Editing a nanobody against the putative septation protein SpoVG

The nanobody covers a patch of SpoVG, a putative septation protein from the Terrabacteria group, where several strands and their loops meet the helix near the end of the chain. This surface mixes nonpolar side chains with glutamates and arginines. Every structure and binding outcome here is computed rather than measured.

Target sequence: MEVTDVRVRLVESDSRLRAIVTITFDNSFVVHDIRVIEGENGIFVAMPSKKMPNGGFRDVAHPIHSDMRKVMEDAVIAAYQKTLEEA

Starting nanobody: EVQLLESGGGEVQPGGSLRLSCAASGFTFSDSMMSWYRQAPGKQREWVSYILRRGGTDYAESVKGRFTISRDNAKNTLYLQMSSLRAEDTAVYYCAKRNFRRRGGRLFPGEHVWGQGTLVTVKP

Predicted structure:
């Protein structure tokens, strides 16, 4: 399962949200609403999530394996960096 | 020093049009990501649109299809063409330059430099 496209939309706001990202896998499956968030120790990649009635959040799509999570996160971070360098 | 000066604001009837300009100096305008923001009375400043140095654009959903951002790198000027104006578009409009910073070899967004703002009033 390979990342075949990453599209980055920069977010211009005062929040710590930096980008909304869409990933395509194997030219066949798309995941929207992946988020790049700047925290105290750098950026992290948050999966699309849904607010639950109890006030918590649940991911609506996520990698099962840590290897797949790293592949996704590395692709998102690289695309975000490229977008900033070209911005 | 970086300076941004907005102009073109004024009073307009609903459905009308205005073009805002932002004169930029003190930096290499053609290498910079530029944005428009607005602040209505009693509200937080909100993002309107950006334009990348190579011309890619994006818009807040509330203005998409009605506003067009553009740049003239030869004149160091940013524009916002506003059409189909509505009462909710009444605000002070700000030109902004996004600075970037490096941390551990990676780029991150830094602070904006802001203009003084230009008032747009859409009459009832």
């Amino acid at each position: 399962m390979e990342v075949t496209d990453v599209r980055v939309r920069l977010v211009e706001s005062d929040s710590r949200l930096r980008a909304i990202v869409t990933i395509t896998f194997d030219n066949s499956f798309v995941v929207h609403d992946i988020r790049v968030i700047e925290g105290e120790n750098g950026i992290f990649v948050a999966m699309p999530s849904k607010k639950m009635p109890n006030g918590g959040f649940r991911d609506v799509a996520h990698p099962i394996h840590s290897d797949m999570r790293k592949v996704m996160e590395d692709a998102v971070i690289a695309a975000y960096q490229k977008t900033l360098e070209e911005a | 020093e970086v300076q941004l000066l907005e102009s073109g604001g004024g009073e307009v009837q609903p459905g009308g049009s205005l073009r805002l300009s932002c004169a930029a100096s003190g930096f290499t305008f053609s290498d910079s990501m530029m944005s428009w923001y607005r602040q209505a009375p009693g509200k937080q400043r909100e993002w309107v649109s950006y334009i990348l140095r190579r011309g890619g654009t994006d818009y807040a959903e509330s203005v998409k299809g009605r506003f067009t951002i553009s740049r003239d790198n030869a004149k160091n000027t940013l524009y916002l063409q506003m059409s189909s104006l509505r009462a909710e578009d009444t605000a002070v409009y700000y030109c902004a330059k996004r600075n970037f910073r490096r941390r551990g070899g990676r780029l991150f967004p830094g602070e904006h430099v802001w203009g003084q703002g230009t008032l747009v009033t859409v009459k009832p």

Residues are numbered sequentially along each chain, not by an antibody scheme. Each variant is made from, and compared with, the best design so far, called the working design.

Gain, loss or no change from M33N? A large predicted loss. The binder's M33, in CDR1, lies against target L10, E12 and A87, and with asparagine there no reliable complex emerges. A short polar amide probably cannot replace methionine's nonpolar bulk. M33 stays.

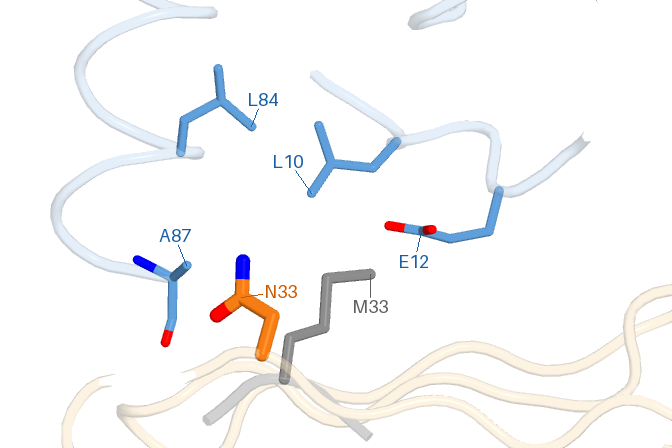
M33N near target L10, E12, L84 and A87, with the old side chain gray, the new one orange and target residues blue. Dashes in these pictures mark polar contacts in a single prediction; the description keeps to bonds found in a majority of the models.

Does F100A impair binding? Yes, binding is predicted to weaken, so F100 stays. This CDR3 ring rests on L84 of the target helix, whereas alanine makes no lasting contact. Binder R103 gains a hydrogen bond to the backbone of target G39, apparently too little to repay the lost packing.

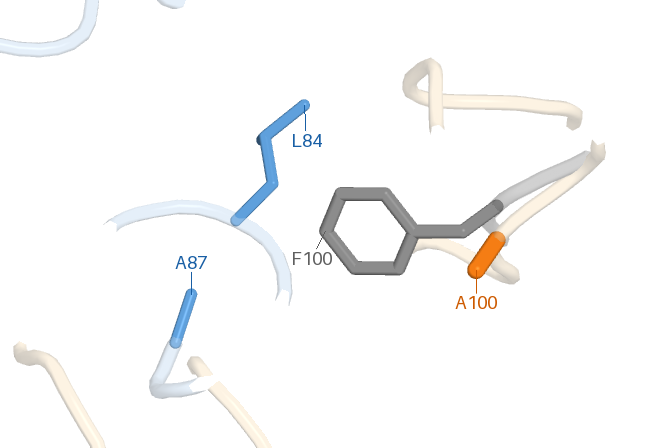
F100A beside target L84 and A87.

Is the R53N variant better, worse or tied? Far worse, by prediction. In CDR2, R53 hydrogen-bonds to the backbone of target E85 and lies along E86 and A87. The variant has no dependable placement, perhaps because asparagine lacks the reach and charge to suit this acidic stretch. The edit is dropped.

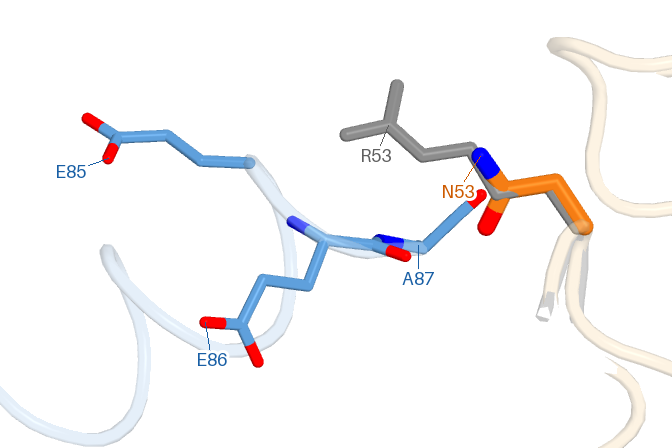
R53N laid onto the working design's pose, with target E85, E86 and A87.

Does Y50R bring a gain, a loss or no change? A large computed loss. Y50, in CDR2, hydrogen-bonds to the backbone of target L10 and presses against L10 and E12. Arginine leaves the binding mode unresolved. Although it could in principle pair with E12, its flexible, charged side chain may cover L10 poorly. Y50 remains.

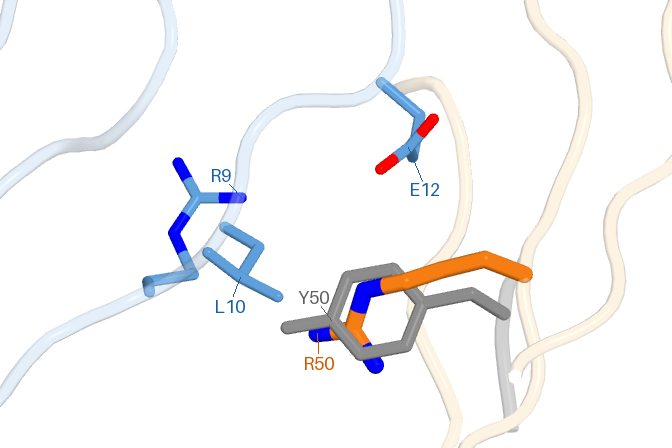
Y50R with target R9, L10 and E12.

Does R53P harm binding? Yes, severely in the prediction, and it is discarded. No convincing complex remains to replace arginine's contacts with target E85, E86 and A87. Proline removes the long, positive side chain and may also distort CDR2 by restricting its backbone.

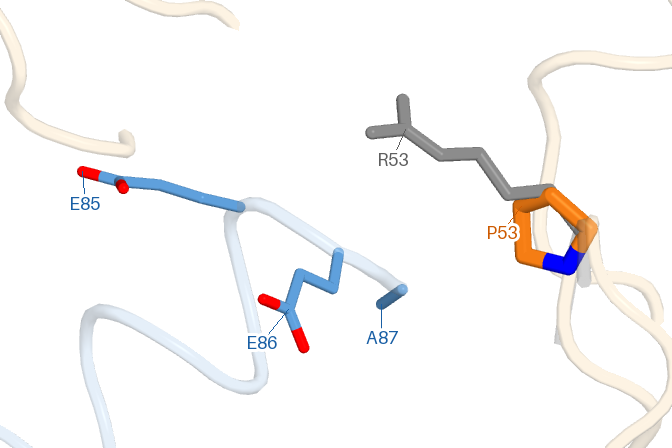
R53P overlaid on the working design's pose beside target E85, E86 and A87.

Better, worse or a tie for R53G? Predicted to be far worse, so arginine stays. Glycine has no side chain to lay along target E86 and A87, and the binder finds no clear position. Since flexible glycine and rigid proline both fare badly, the missing side chain is the likelier common cause.

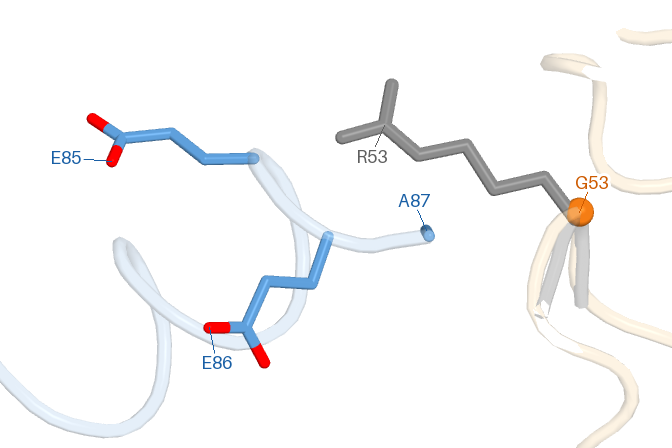
R53G placed on the working design's pose, with target E85, E86 and A87.

Is M33D a gain, a loss or neither? A large modelled loss, and it is set aside. Methionine's packing against target L10, E12 and A87 gives way to an uncertain arrangement. Like asparagine, aspartate is short and polar, and its charge may also repel E12.

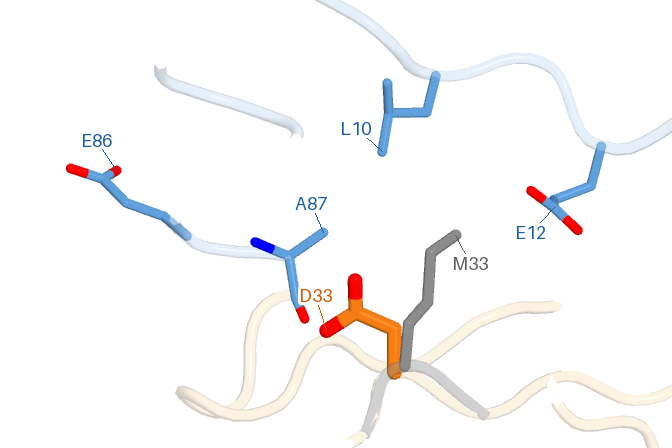
M33D superimposed on the working design's pose near target L10, E12, E86 and A87.

Does D58E impair binding? No, it improves predicted binding, and E58 enters the working design. In CDR2, D58 both touches target R9 and forms a salt bridge with it. Glutamate keeps the packing without the bridge. Its extra methylene may let it sit more comfortably, but the contacts do not explain the gain.

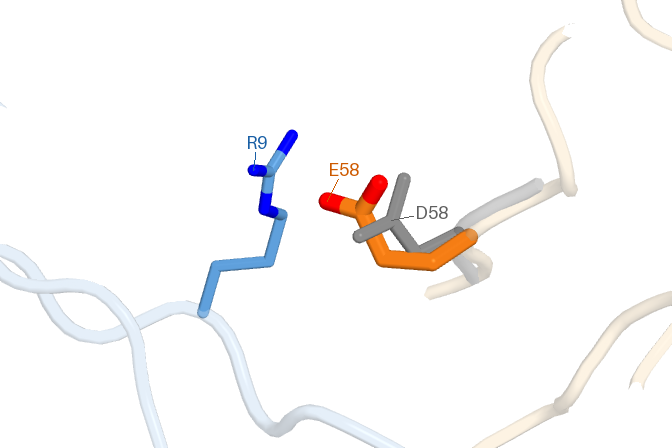
D58E next to target R9.

Does L52V come out better, worse or tied? About tied in the computation. Leucine and valine at this CDR2 position both touch target A87, suggesting that a smaller aliphatic side chain is enough. The working design keeps L52.

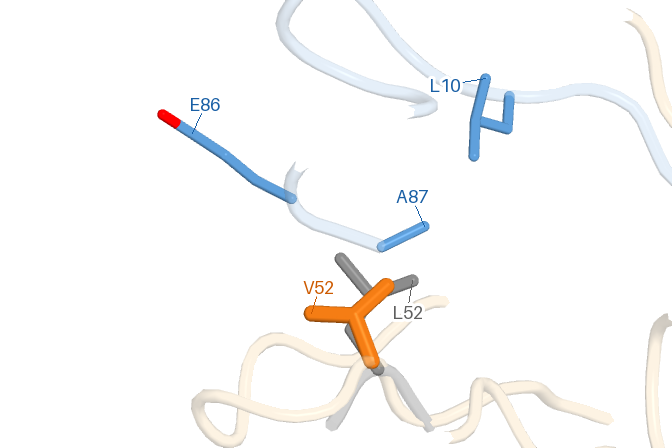
L52V with target L10, E86 and A87.

Gain, loss or no change from H112N? A predicted gain, carried forward alongside D58E. H112, in CDR3, hydrogen-bonds to target E12, while asparagine only grazes it. Binder Y37 and R98 already engage E12, so a smaller neighbor might ease crowding, though the contacts alone give no clear reason.

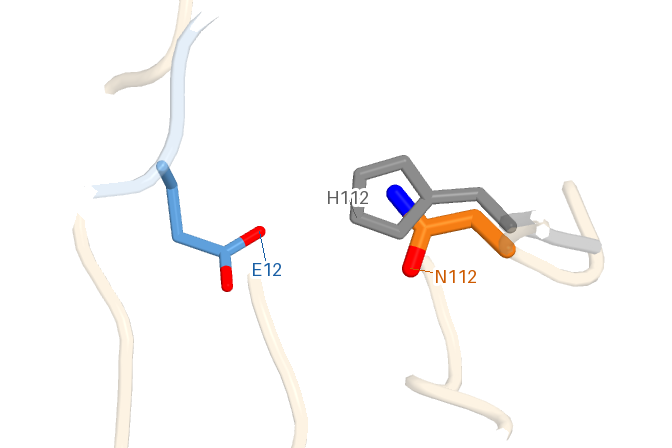
H112N beside target E12.

Does L107P weaken binding? Yes, modelled binding falls sharply. L107, in CDR3, lies against target L84 and E85 and hydrogen-bonds to Q81 through its backbone. Proline, which has no backbone NH and bends loops differently, keeps only the L84 contact.

The whole binder shifts. Its S35, W47 and L52 gain contacts with target E12, R9 and E86, respectively, but W47 leaves E12, F100 leaves L84, and R53 loses a backbone hydrogen bond with A87. L107 seems to help seat the interface, and it is retained.

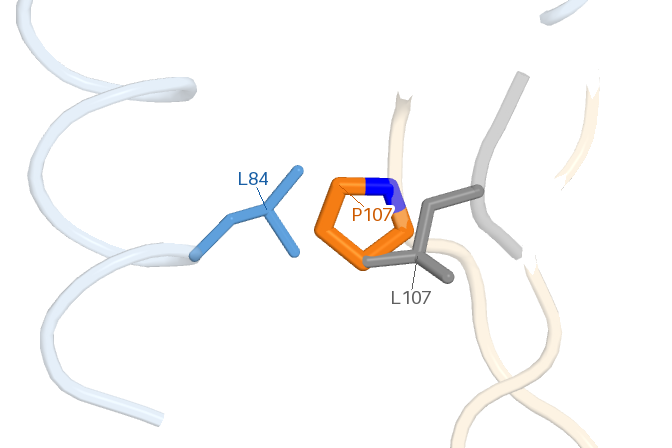
L107P near target L84, with the old binder laid onto the new pose.

Is L52W better, worse or a tie? Far worse, as computed. Leucine fits against target A87, but with tryptophan the binder cannot be placed reliably. Given that valine is tolerated, the large indole probably exceeds the available room. L52 stays.

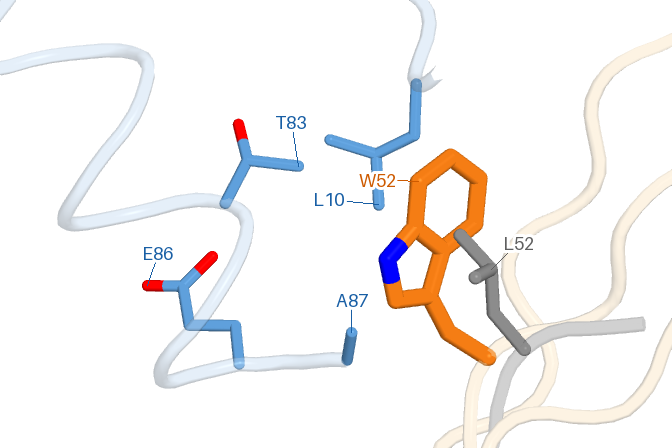
L52W among target L10, T83, E86 and A87.

Does R101Y give a gain, a loss or no change? A large predicted loss, so it is not kept. R101, in CDR3, forms a salt bridge with target E38 despite lying near the positive R18. Tyrosine holds no stable contact. Binder R103 also loses its bonds to target E38 and the G39 backbone, and binder R53 its bond to the E86 backbone. The attraction to E38 appears to outweigh any repulsion from R18.

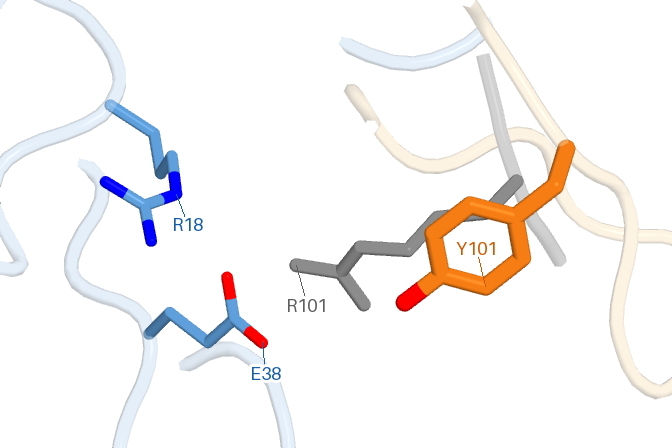
R101Y with target R18 and E38.

Is binding impaired by Y50P? Yes, it is predicted to be weaker, and tyrosine stays. Proline gives up the ring's packing on target L10 and E12 and the hydrogen bond to L10. Binder M33 and E58 also lose their packing on E12 and R9, respectively. Framework residues may partly compensate, as Y37 settles against target E12 and W47 against L10 and V11.

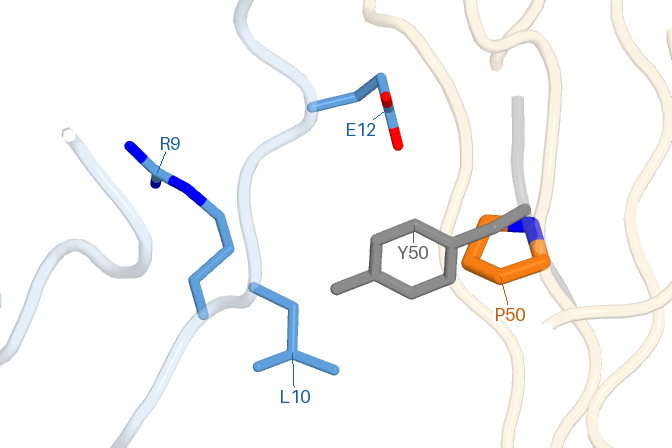
Y50P near target R9, L10 and E12.

Better, worse or tied with R53V? Far worse in the prediction, and it is dropped. In the working design, R53 now lies along target E86 and A87 and hydrogen-bonds to both their backbones. Valine yields no trustworthy complex, suggesting that a short nonpolar side chain is no substitute here.

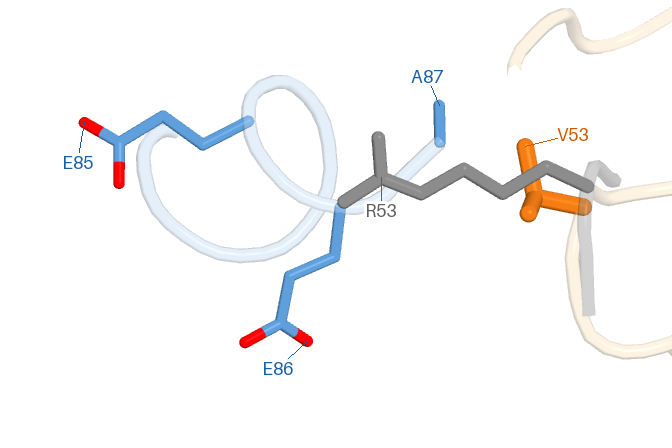
R53V laid onto the working design's pose beside target E85, E86 and A87.

Gain, loss or no change from M33Y? Essentially no predicted change, so M33 remains. Tyrosine preserves the packing against target L10, E12 and A87 and adds a hydrogen bond to E12. Set beside asparagine and aspartate, this suggests that size and nonpolar surface matter more here than an extra polar bond.

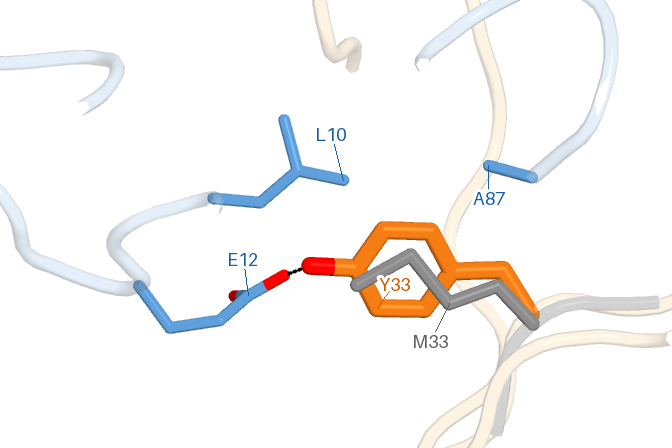
M33Y with target L10, E12 and A87.

Does R53K impair binding? No, predicted binding is left about intact, and the working design keeps R53. Lysine loses the hydrogen bond to the backbone of target E86, but still lies along E86 and A87 and keeps the backbone-to-backbone bond with A87. Unlike asparagine, proline, glycine and valine, it shares arginine's length and positive charge, which are probably what this site needs.

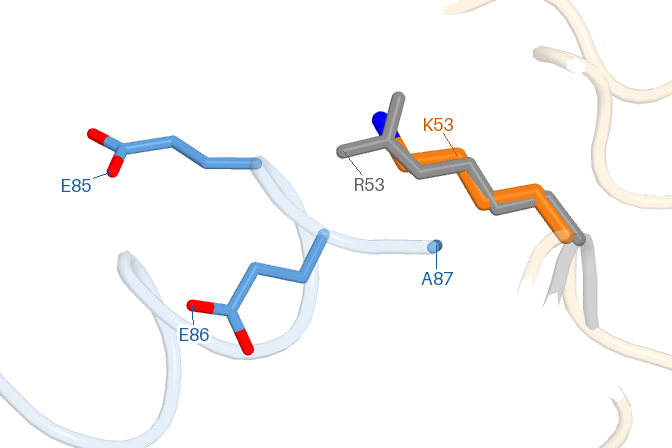
R53K beside target E85, E86 and A87.

Is the R106Y variant better, worse or tied? Better by prediction, and the edit is adopted. In CDR3, R106 touches target I77 and Q81 on the helix. Tyrosine keeps both and also reaches G42 and I43, so its ring plausibly suits the nonpolar surface between helix and strand. Binder R103 and F108 gain packing on target E40 and Y80, respectively, while M33 loses contact with E12 and R103 its hydrogen bond to G39.

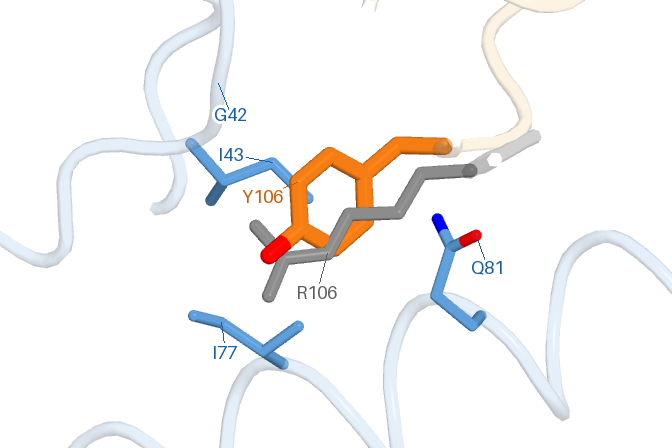
R106Y among target G42, I43, I77 and Q81.

Which design is best overall? It is D58E+H112N+R106Y, predicted to bind far better than the start, with a confidently modelled interface.

Final sequence: EVQLLESGGGEVQPGGSLRLSCAASGFTFSDSMMSWYRQAPGKQREWVSYILRRGGTEYAESVKGRFTISRDNAKNTLYLQMSSLRAEDTAVYYCAKRNFRRRGGYLFPGENVWGQGTLVTVKP

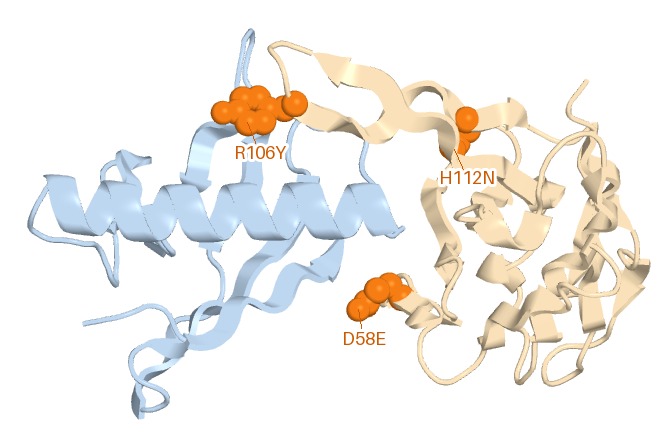
The final complex, with the target pale blue, the binder pale orange and the side chains changed by D58E+H112N+R106Y as orange spheres.

What does this target want from a binder? The predictions favor long, positive side chains facing its acidic patches: arginine or lysine at binder position 53 by target E86, and arginine at 101, supported by R103, by target E38. Binder Y37 and R98 hold target E12, though neither is tested by an edit.

They also favor well-fitted nonpolar packing. Around target L10 and A87, that means methionine or tyrosine at binder position 33, tyrosine at 50, and leucine or valine at 52. Along the helix, it means binder F100, Y106 and L107. Glutamate at 58 and asparagine at 112 are preferred for less clear reasons.

The predictions argue against short polar residues at 33, short uncharged ones at 53, tryptophan at 52, tyrosine at 101, proline at 107, and removing the aromatic rings at 50 or 100.